Client: A lone isoleucine sits among the arginines of this site on my target, a DUF3617 family protein from Hyphomicrobiales.

The target sequence is: MLYRLALATLLIATVPALAQPRAAERRSTDFAGQWASQPGGRAGVEIRVSGHQIEAREVFTTRTASSCGTRGGGQVNGLTANIRFQGICADGRTTSDTRCTVTLETRDRIKTSCRNGHTAVLHRVGR

My starting nanobody is: EVQLVESGGGLVKPGGSLRLSCAASGFISRFVLMAWFRQAPGKEREFVSAIGDFGETAYADSVKGRFTISRDNAKNSLYLQMNSLRAEDTAVYYCAAYRFDSGGKLLHYWGQGTLVTVSS

Computed backbone of the complex, before any changes:
Amino acid sequence: MLYRLALATLLIATVPALAQPRAAERRSTDFAGQWASQPGGRAGVEIRVSGHQIEAREVFTTRTASSCGTRGGGQVNGLTANIRFQGICADGRTTSDTRCTVTLETRDRIKTSCRNGHTAVLHRVGR
Amino acid sequence: EVQLVESGGGLVKPGGSLRLSCAASGFISRFVLMAWFRQAPGKEREFVSAIGDFGETAYADSVKGRFTISRDNAKNSLYLQMNSLRAEDTAVYYCAAYRFDSGGKLLHYWGQGTLVTVSS
Repeated sequence: MLYRLALATLLIATVPALAQPRAAERRSTDFAGQWASQPGGRAGVEIRVSGHQIEAREVFTTRTASSCGTRGGGQVNGLTANIRFQGICADGRTTSDTRCTVTLETRDRIKTSCRNGHTAVLHRVGR
Repeated sequence: EVQLVESGGGLVKPGGSLRLSCAASGFISRFVLMAWFRQAPGKEREFVSAIGDFGETAYADSVKGRFTISRDNAKNSLYLQMNSLRAEDTAVYYCAAYRFDSGGKLLHYWGQGTLVTVSS
């Protein structure tokens, strides 16, 4: 007769089946990682996501004060982000300032479309 | 509130060495770039060296081979090892740091400076 209280599982027993992990669905956190301009290429951009905040940066090379890299910051909403990109040089000067829409097209592919007409495709570096 | 505080300046003879430090407080996020600038009396502030958060570095030509920049991201601290010092290195040395705010704006912070005097 105690197995009748095991039927309290009637409300719980169905939940475990609903807890099955979903396959490879894209999320805003999938923007995070290392990205290259070509498939299999070396990483040229790192992206970080924290809540709705997104940051992107170009890898800085060792050079003189005139060495510059691109940094971006903004907001992510779903699979799309709006990022302000600015060129920043080793001496702290800024060289460019543009706003871009960035789309996570697949888990391993990002497309960037900017107000200044620039477009780019980035590919996830292996992991 | 972010504050940058330099230390380690002083008087040194030509050919000597000095190590500057810069400590950041009131800030939890990592800076995307940290740098040293200097200003000699009567001159414009000039770039000395920078280091990014991946460890990539840049140096002014006048200090290459003599100065070494480094950072400790866990402590948000910046260092400058200065060797083979020359009279023309005499200046107030400033720490600078850069980060993005939540809206994507690039913010720039300066320390108060530390004096380095190189004299015979």

Consultant: Every structure and every shift in binding here comes from computation, not measurement. Residues are numbered sequentially along each chain, with no antibody scheme. Each variant is compared with its parent, the best design so far. The starting nanobody has no reliable placement on the target.

Client: Does D53S, in CDR2, damage binding?

Consultant: It doesn't; predicted binding improves greatly. The nanobody now has a defined placement, with S53 making a backbone hydrogen bond to target R48 and a hydrogen bond to target E55. Aspartate probably repels that glutamate, whereas serine can donate a bond to it. This variant becomes the parent.

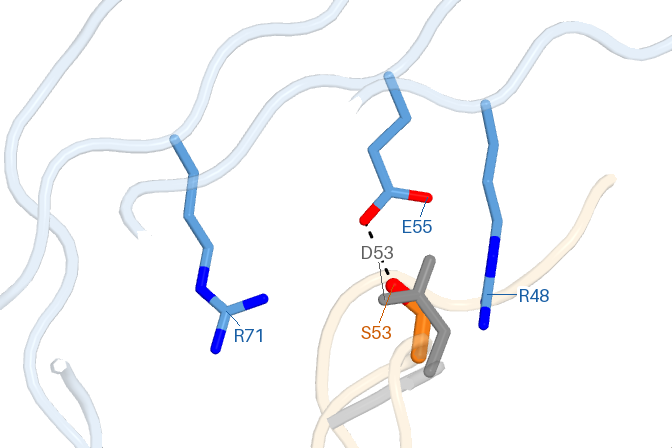
D53S near target R48, E55 and R71, with the old binder laid onto the new pose, the old side chain gray, the new one orange and target residues blue. Only one of the repeated predictions is pictured each time, with dashes for its possible hydrogen bonds; the text follows the consensus of the predictions, so the two can differ.

Client: Where does F54N land relative to the parent?

Consultant: Far below it in the predictions. The binder's F54 ring lies against target E46, R48, E55 and R57, and with asparagine the placement becomes uncertain. Those charged side chains have carbon-rich stems, which probably suit a broad ring better than a small amide.

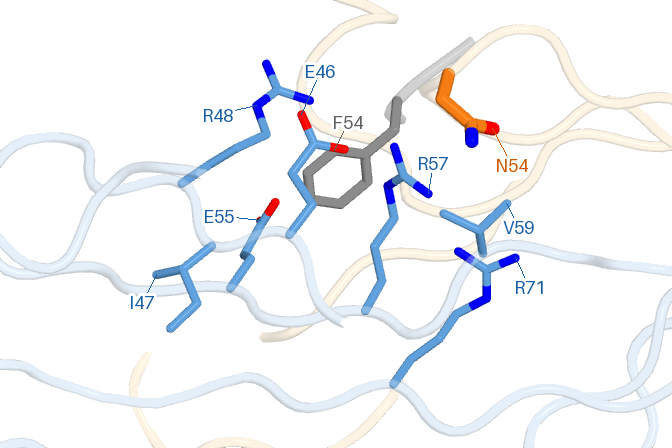
F54N with target E46, R48, E55 and R57.

Client: Would G104R, in CDR3, likely compromise the binder's hold?

Consultant: Yes, the predicted hold is far weaker. Binder G104 only grazes target G73, G74, R84 and Q86, and the variant has no dependable docking arrangement. Arginine may be too bulky here, and it brings positive charge toward target R84.

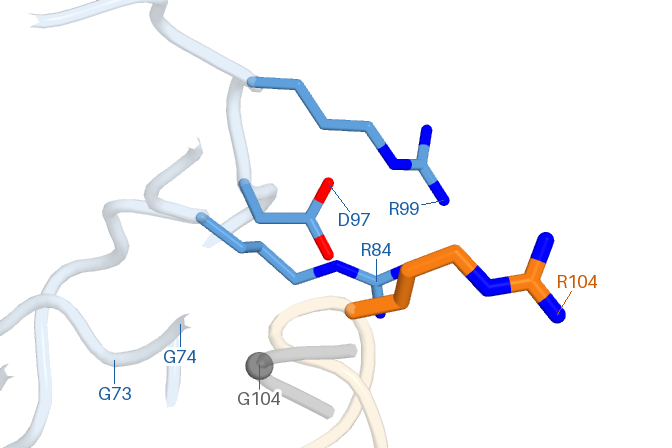
G104R laid onto the parent's pose, near target G73, G74, R84 and R99.

Client: Is E56L expected to increase affinity?

Consultant: No; a large decrease is expected. In CDR2, E56 rests against target R57 and forms a salt bridge with target R71. Leucine cannot pair with either charge, which may be why the modelled complex loses its definition.

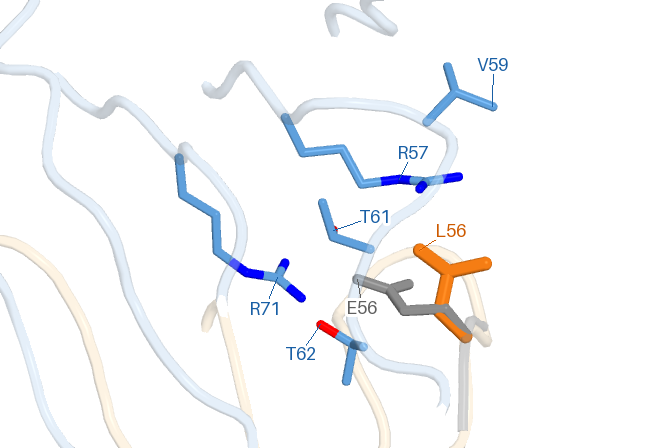
E56L laid onto the parent's pose, near target R57, T62 and R71.

Client: Is S53M+L106G an upgrade?

Consultant: No, a steep predicted downgrade. In the parent, S53 bonds to target R48 and E55, while L106 in CDR3 leans on target I88, that lone isoleucine. The variant cannot be placed reliably. It gives up both a hydroxyl and a hydrophobic contact, so either swap could be responsible.

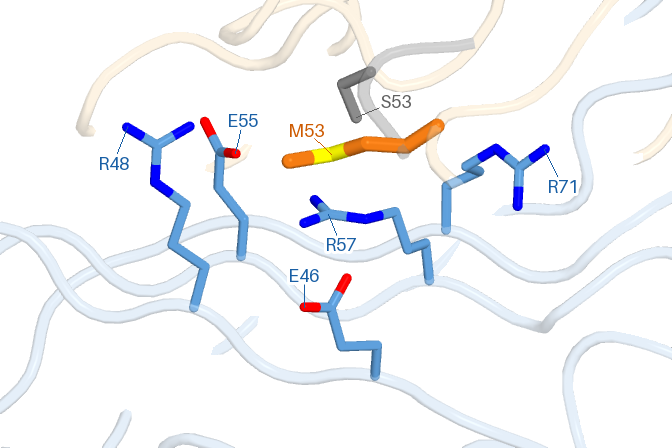
S53M with target R48, E55 and R71.

Client: Tell me whether F54E damages binding.

Consultant: It does; predicted binding suffers badly. The ring's contacts with target E46, R48, E55 and R57 give way to an unresolved interface. Glutamate might attract the arginines, but it also faces the acids. Together with F54N, this suggests that the patch prefers a large nonpolar surface.

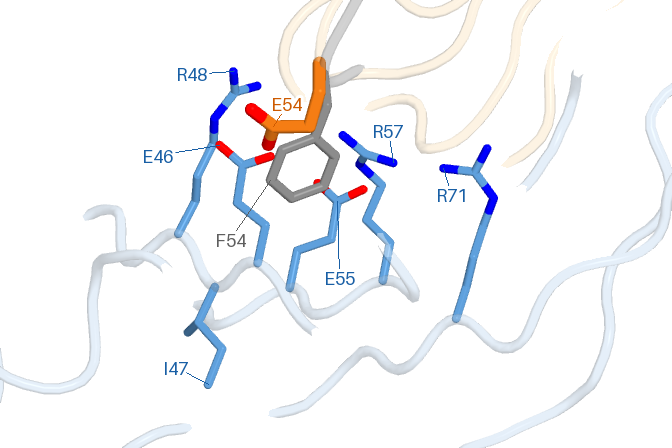
F54E laid onto the parent's pose, near target E46, R48, E55 and R57.

Client: Where does E56Q+A58G land?

Consultant: Far below the parent, as computed. Binder E56 pairs with target R71 and binder A58 touches target T62, but the variant finds no convincing fit. Losing the charge is a plausible cause, as with E56L, although glycine also removes a methyl group and may loosen CDR2.

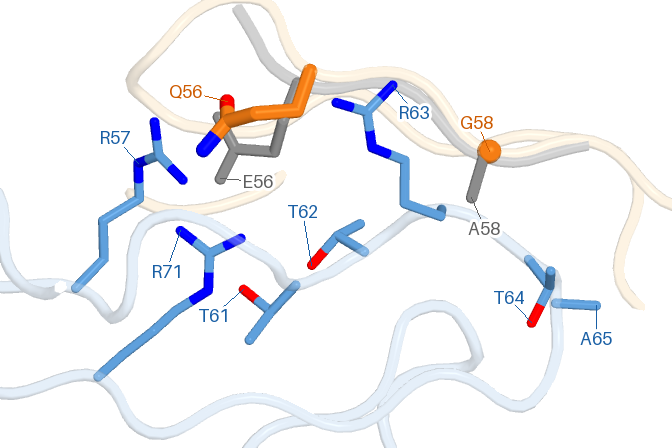
E56Q+A58G laid onto the parent's pose, near target R57, T62 and R71.

Client: Would S53T likely compromise the hold?

Consultant: Yes, the modelled hold weakens. Threonine keeps the hydrogen bond to target E55 and presses against that residue, but the backbone bond to target R48 disappears. Its extra methyl may shift the loop. Binder E56 gains a salt bridge with target R57, which apparently does not compensate.

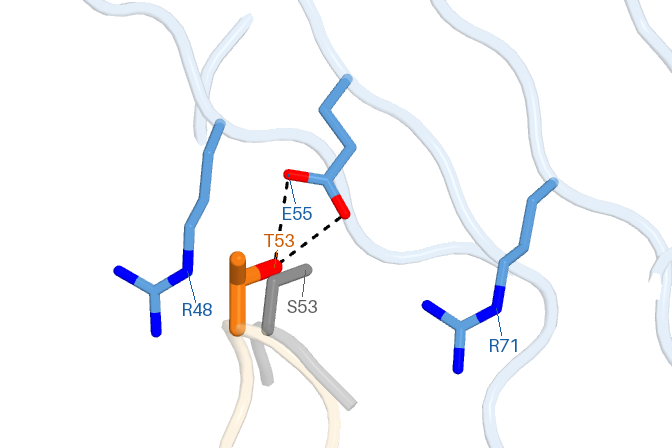
S53T with target R48, E55 and R71.

Client: Is G52F+G103D an upgrade?

Consultant: Yes, a predicted upgrade. In CDR2, G52 hardly reaches target R71, whereas F52 lies against target R71 and A90. In CDR3, G103 only skims target R84, whereas D103 makes a backbone hydrogen bond to it and salt bridges with target R84 and R99. Binder E56 also gains a bridge to target R57, and binder G104 a backbone bond to target Q86. Filling space and matching charge could both help, and both swaps enter the new parent.

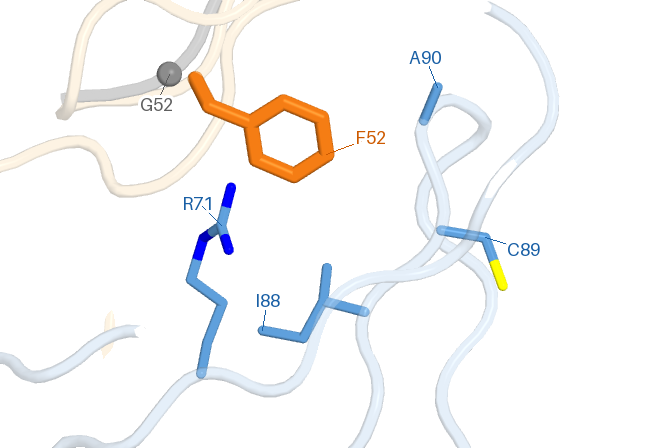
G52F with target R71, I88, C89 and A90.

Client: Does Y98F+D103G damage binding?

Consultant: It does; computed binding suffers greatly. Either ring at binder position 98 touches target G92, but G103 forfeits the backbone bond to target R84 and both salt bridges. Binder S53 also loses its hydrogen bonds, while binder L33 and F100 find new contacts. Removing the aspartate looks the likelier cause, though the paired swaps leave that unproven.

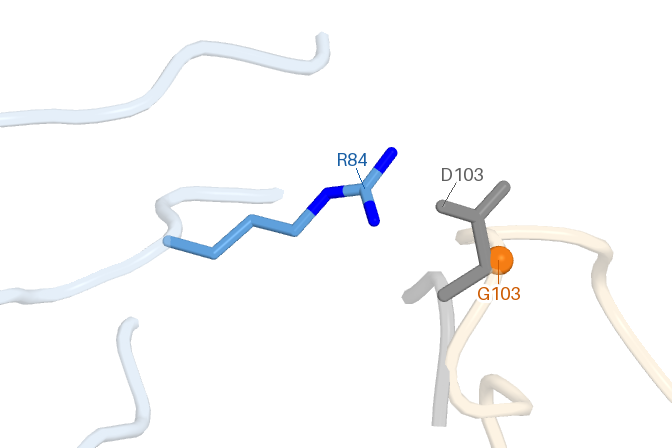
D103G beside target R84, with the old binder laid onto the new pose.

Client: Where does G104Y land against the parent?

Consultant: Far below it, by prediction. Binder G104 has a backbone bond to target Q86. Tyrosine instead makes one to target R84 and spreads over target G73, G74, Q75 and R84. Meanwhile, binder D103 loses its hydrogen bond and salt bridge to target R84, and binder S102 leaves target Q75. The ring seems to win its contacts by displacing its neighbours.

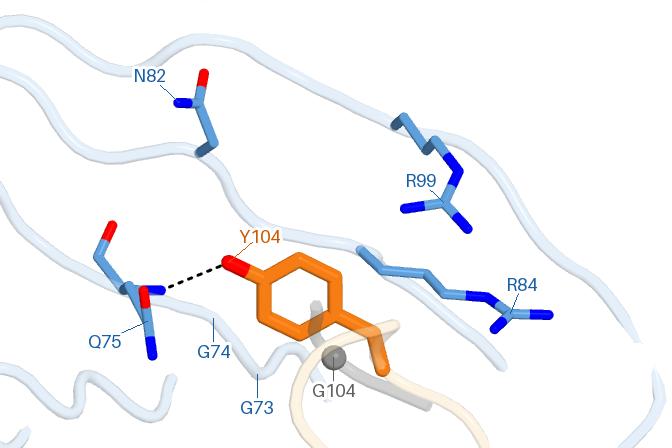
G104Y with target G73, G74, Q75 and R84.

Client: Would F52Y+S53D likely compromise the hold?

Consultant: Yes, severely, according to the predictions. Binder Y52 stays against target R71 and bonds to the backbone of target I88, but no longer touches target A90. Binder D53 trades serine's hydrogen bonds for a negative charge beside target E55, and binder D103 loses its links to target R84. Repulsion fits the earlier D53S result, though tyrosine may contribute.

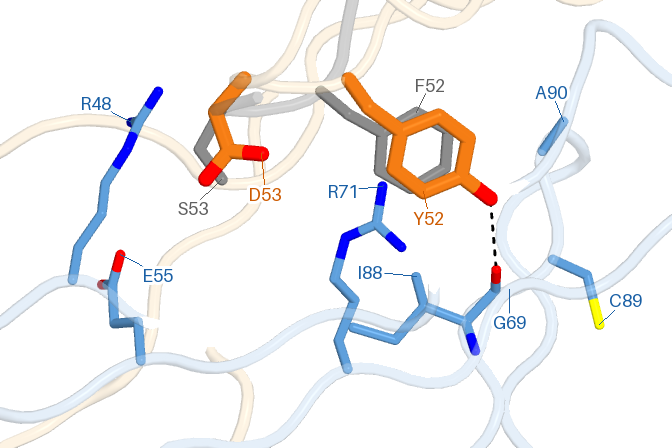
F52Y+S53D with target R48, E55, R71, I88 and A90.

Client: Is S53N expected to increase affinity?

Consultant: No; a decrease is expected. Asparagine retains the bonds to target R48 and E55, and binder D103 even adds a backbone bond to target R99. The contacts do not explain this result.

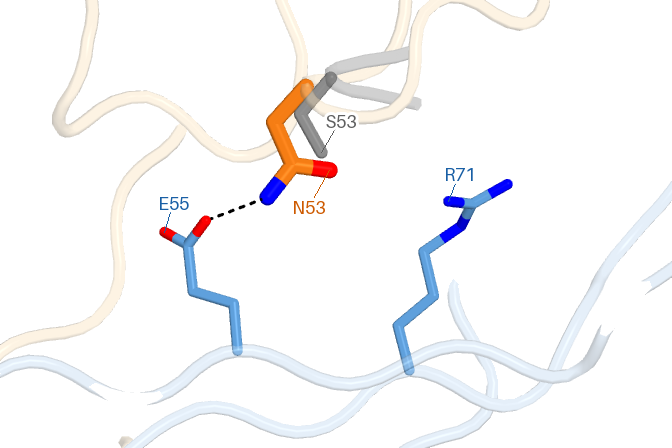
S53N with target E55 and R71.

Client: Is L33W, in CDR1, an upgrade?

Consultant: Yes, it is modelled as one. Leucine touches target A90, while tryptophan covers target I88, A90 and G92 and hydrogen bonds to the A90 backbone. Its broad ring and NH group seem well suited to a loop of small residues with accessible backbone. Binder V32, F52 and Y98 also gain contact with target I88. Binder F37, F100 and G104 lose interactions with target D91, I88 and Q86, respectively, but this variant becomes the parent.

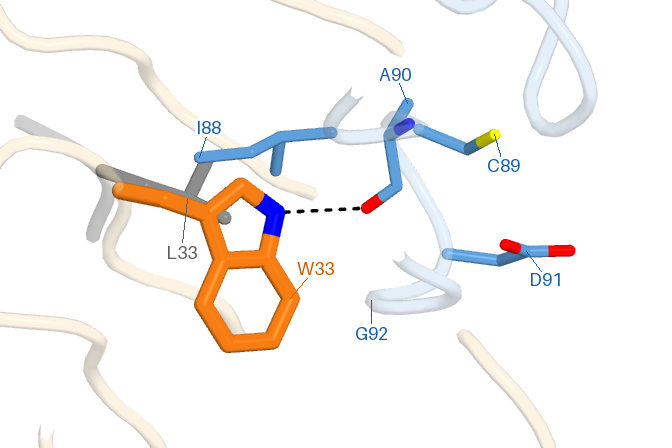
L33W with target I88, A90, D91 and G92.

Client: Assess whether F52W+Y98F damages binding.

Consultant: It does; predicted binding suffers. Binder W52 keeps target R71 and A90 but exchanges target I88 for C89. Binder F98 still touches target I88, G92 and T94, yet lacks the hydroxyl with which this parent's Y98 bonds to the G92 backbone. Either loss could matter.

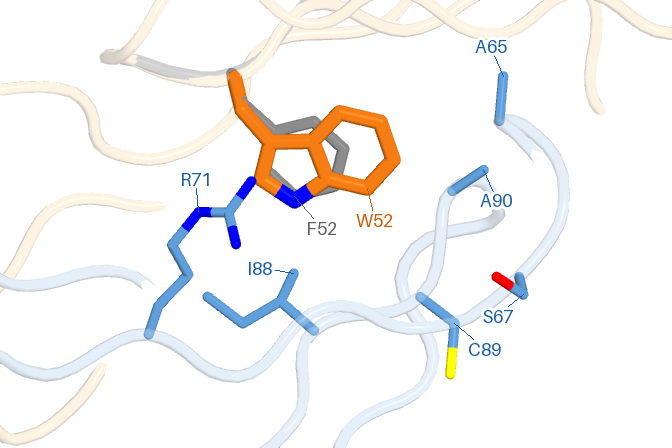
F52W with target R71, I88, C89 and A90.

Client: Where does G104E land?

Consultant: Far below the parent in predicted binding. Glycine lightly brushes target G73, G74, R84 and Q86, and with glutamate no trustworthy arrangement emerges, despite the nearby arginine. Positive, aromatic and negative replacements all fare poorly, suggesting that this position needs glycine's small size or backbone freedom.

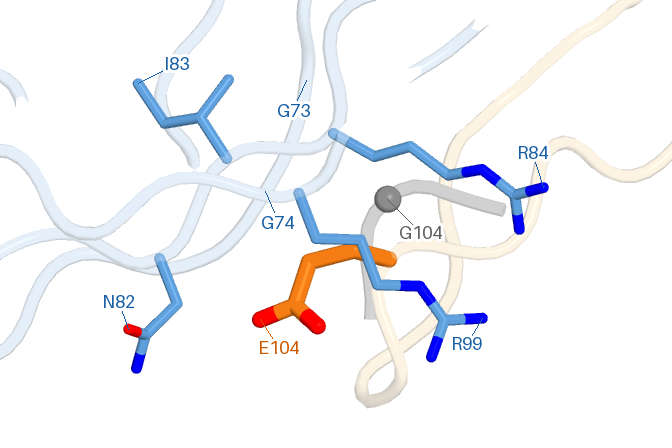
G104E with target G73, G74, R84 and R99.

Client: Which design comes out best overall?

Consultant: The one carrying L33W+G52F+D53S+G103D. It is predicted to bind far better than the start, with a confidently modelled interface.

Its sequence is: EVQLVESGGGLVKPGGSLRLSCAASGFISRFVWMAWFRQAPGKEREFVSAIFSFGETAYADSVKGRFTISRDNAKNSLYLQMNSLRAEDTAVYYCAAYRFDSDGKLLHYWGQGTLVTVSS

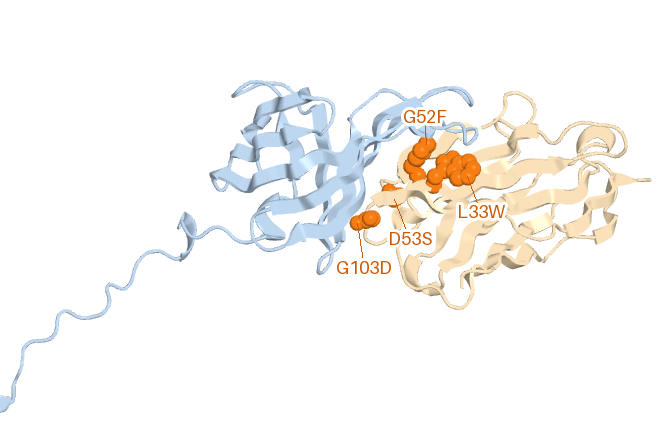
The whole final complex, with the target pale blue, the binder pale orange and the side chains that differ from the start as orange spheres.

Client: So what does this target want from a binder?

Consultant: The predictions favor aromatic rings around target I88 and the adjoining loop, supplied by binder W33, F52 and Y98, with W33 and Y98 also bonding to the target's backbone. Along the charged strands, they favor a small hydroxyl at binder 53 facing target E55, phenylalanine at binder 54 across the side-chain stems, and glutamate at binder 56 pairing with target R57 and R71.

In CDR3, they favor D103 beside G104. The aspartate's benefit is never isolated, and in the final complex it keeps its backbone bond to target R84 without the earlier salt bridges.

On the binder, the predictions argue against an acid or anything larger than serine at 53, polar replacements at 54, losing the charge at 56, and adding a large side chain at 104, even one that makes more contacts.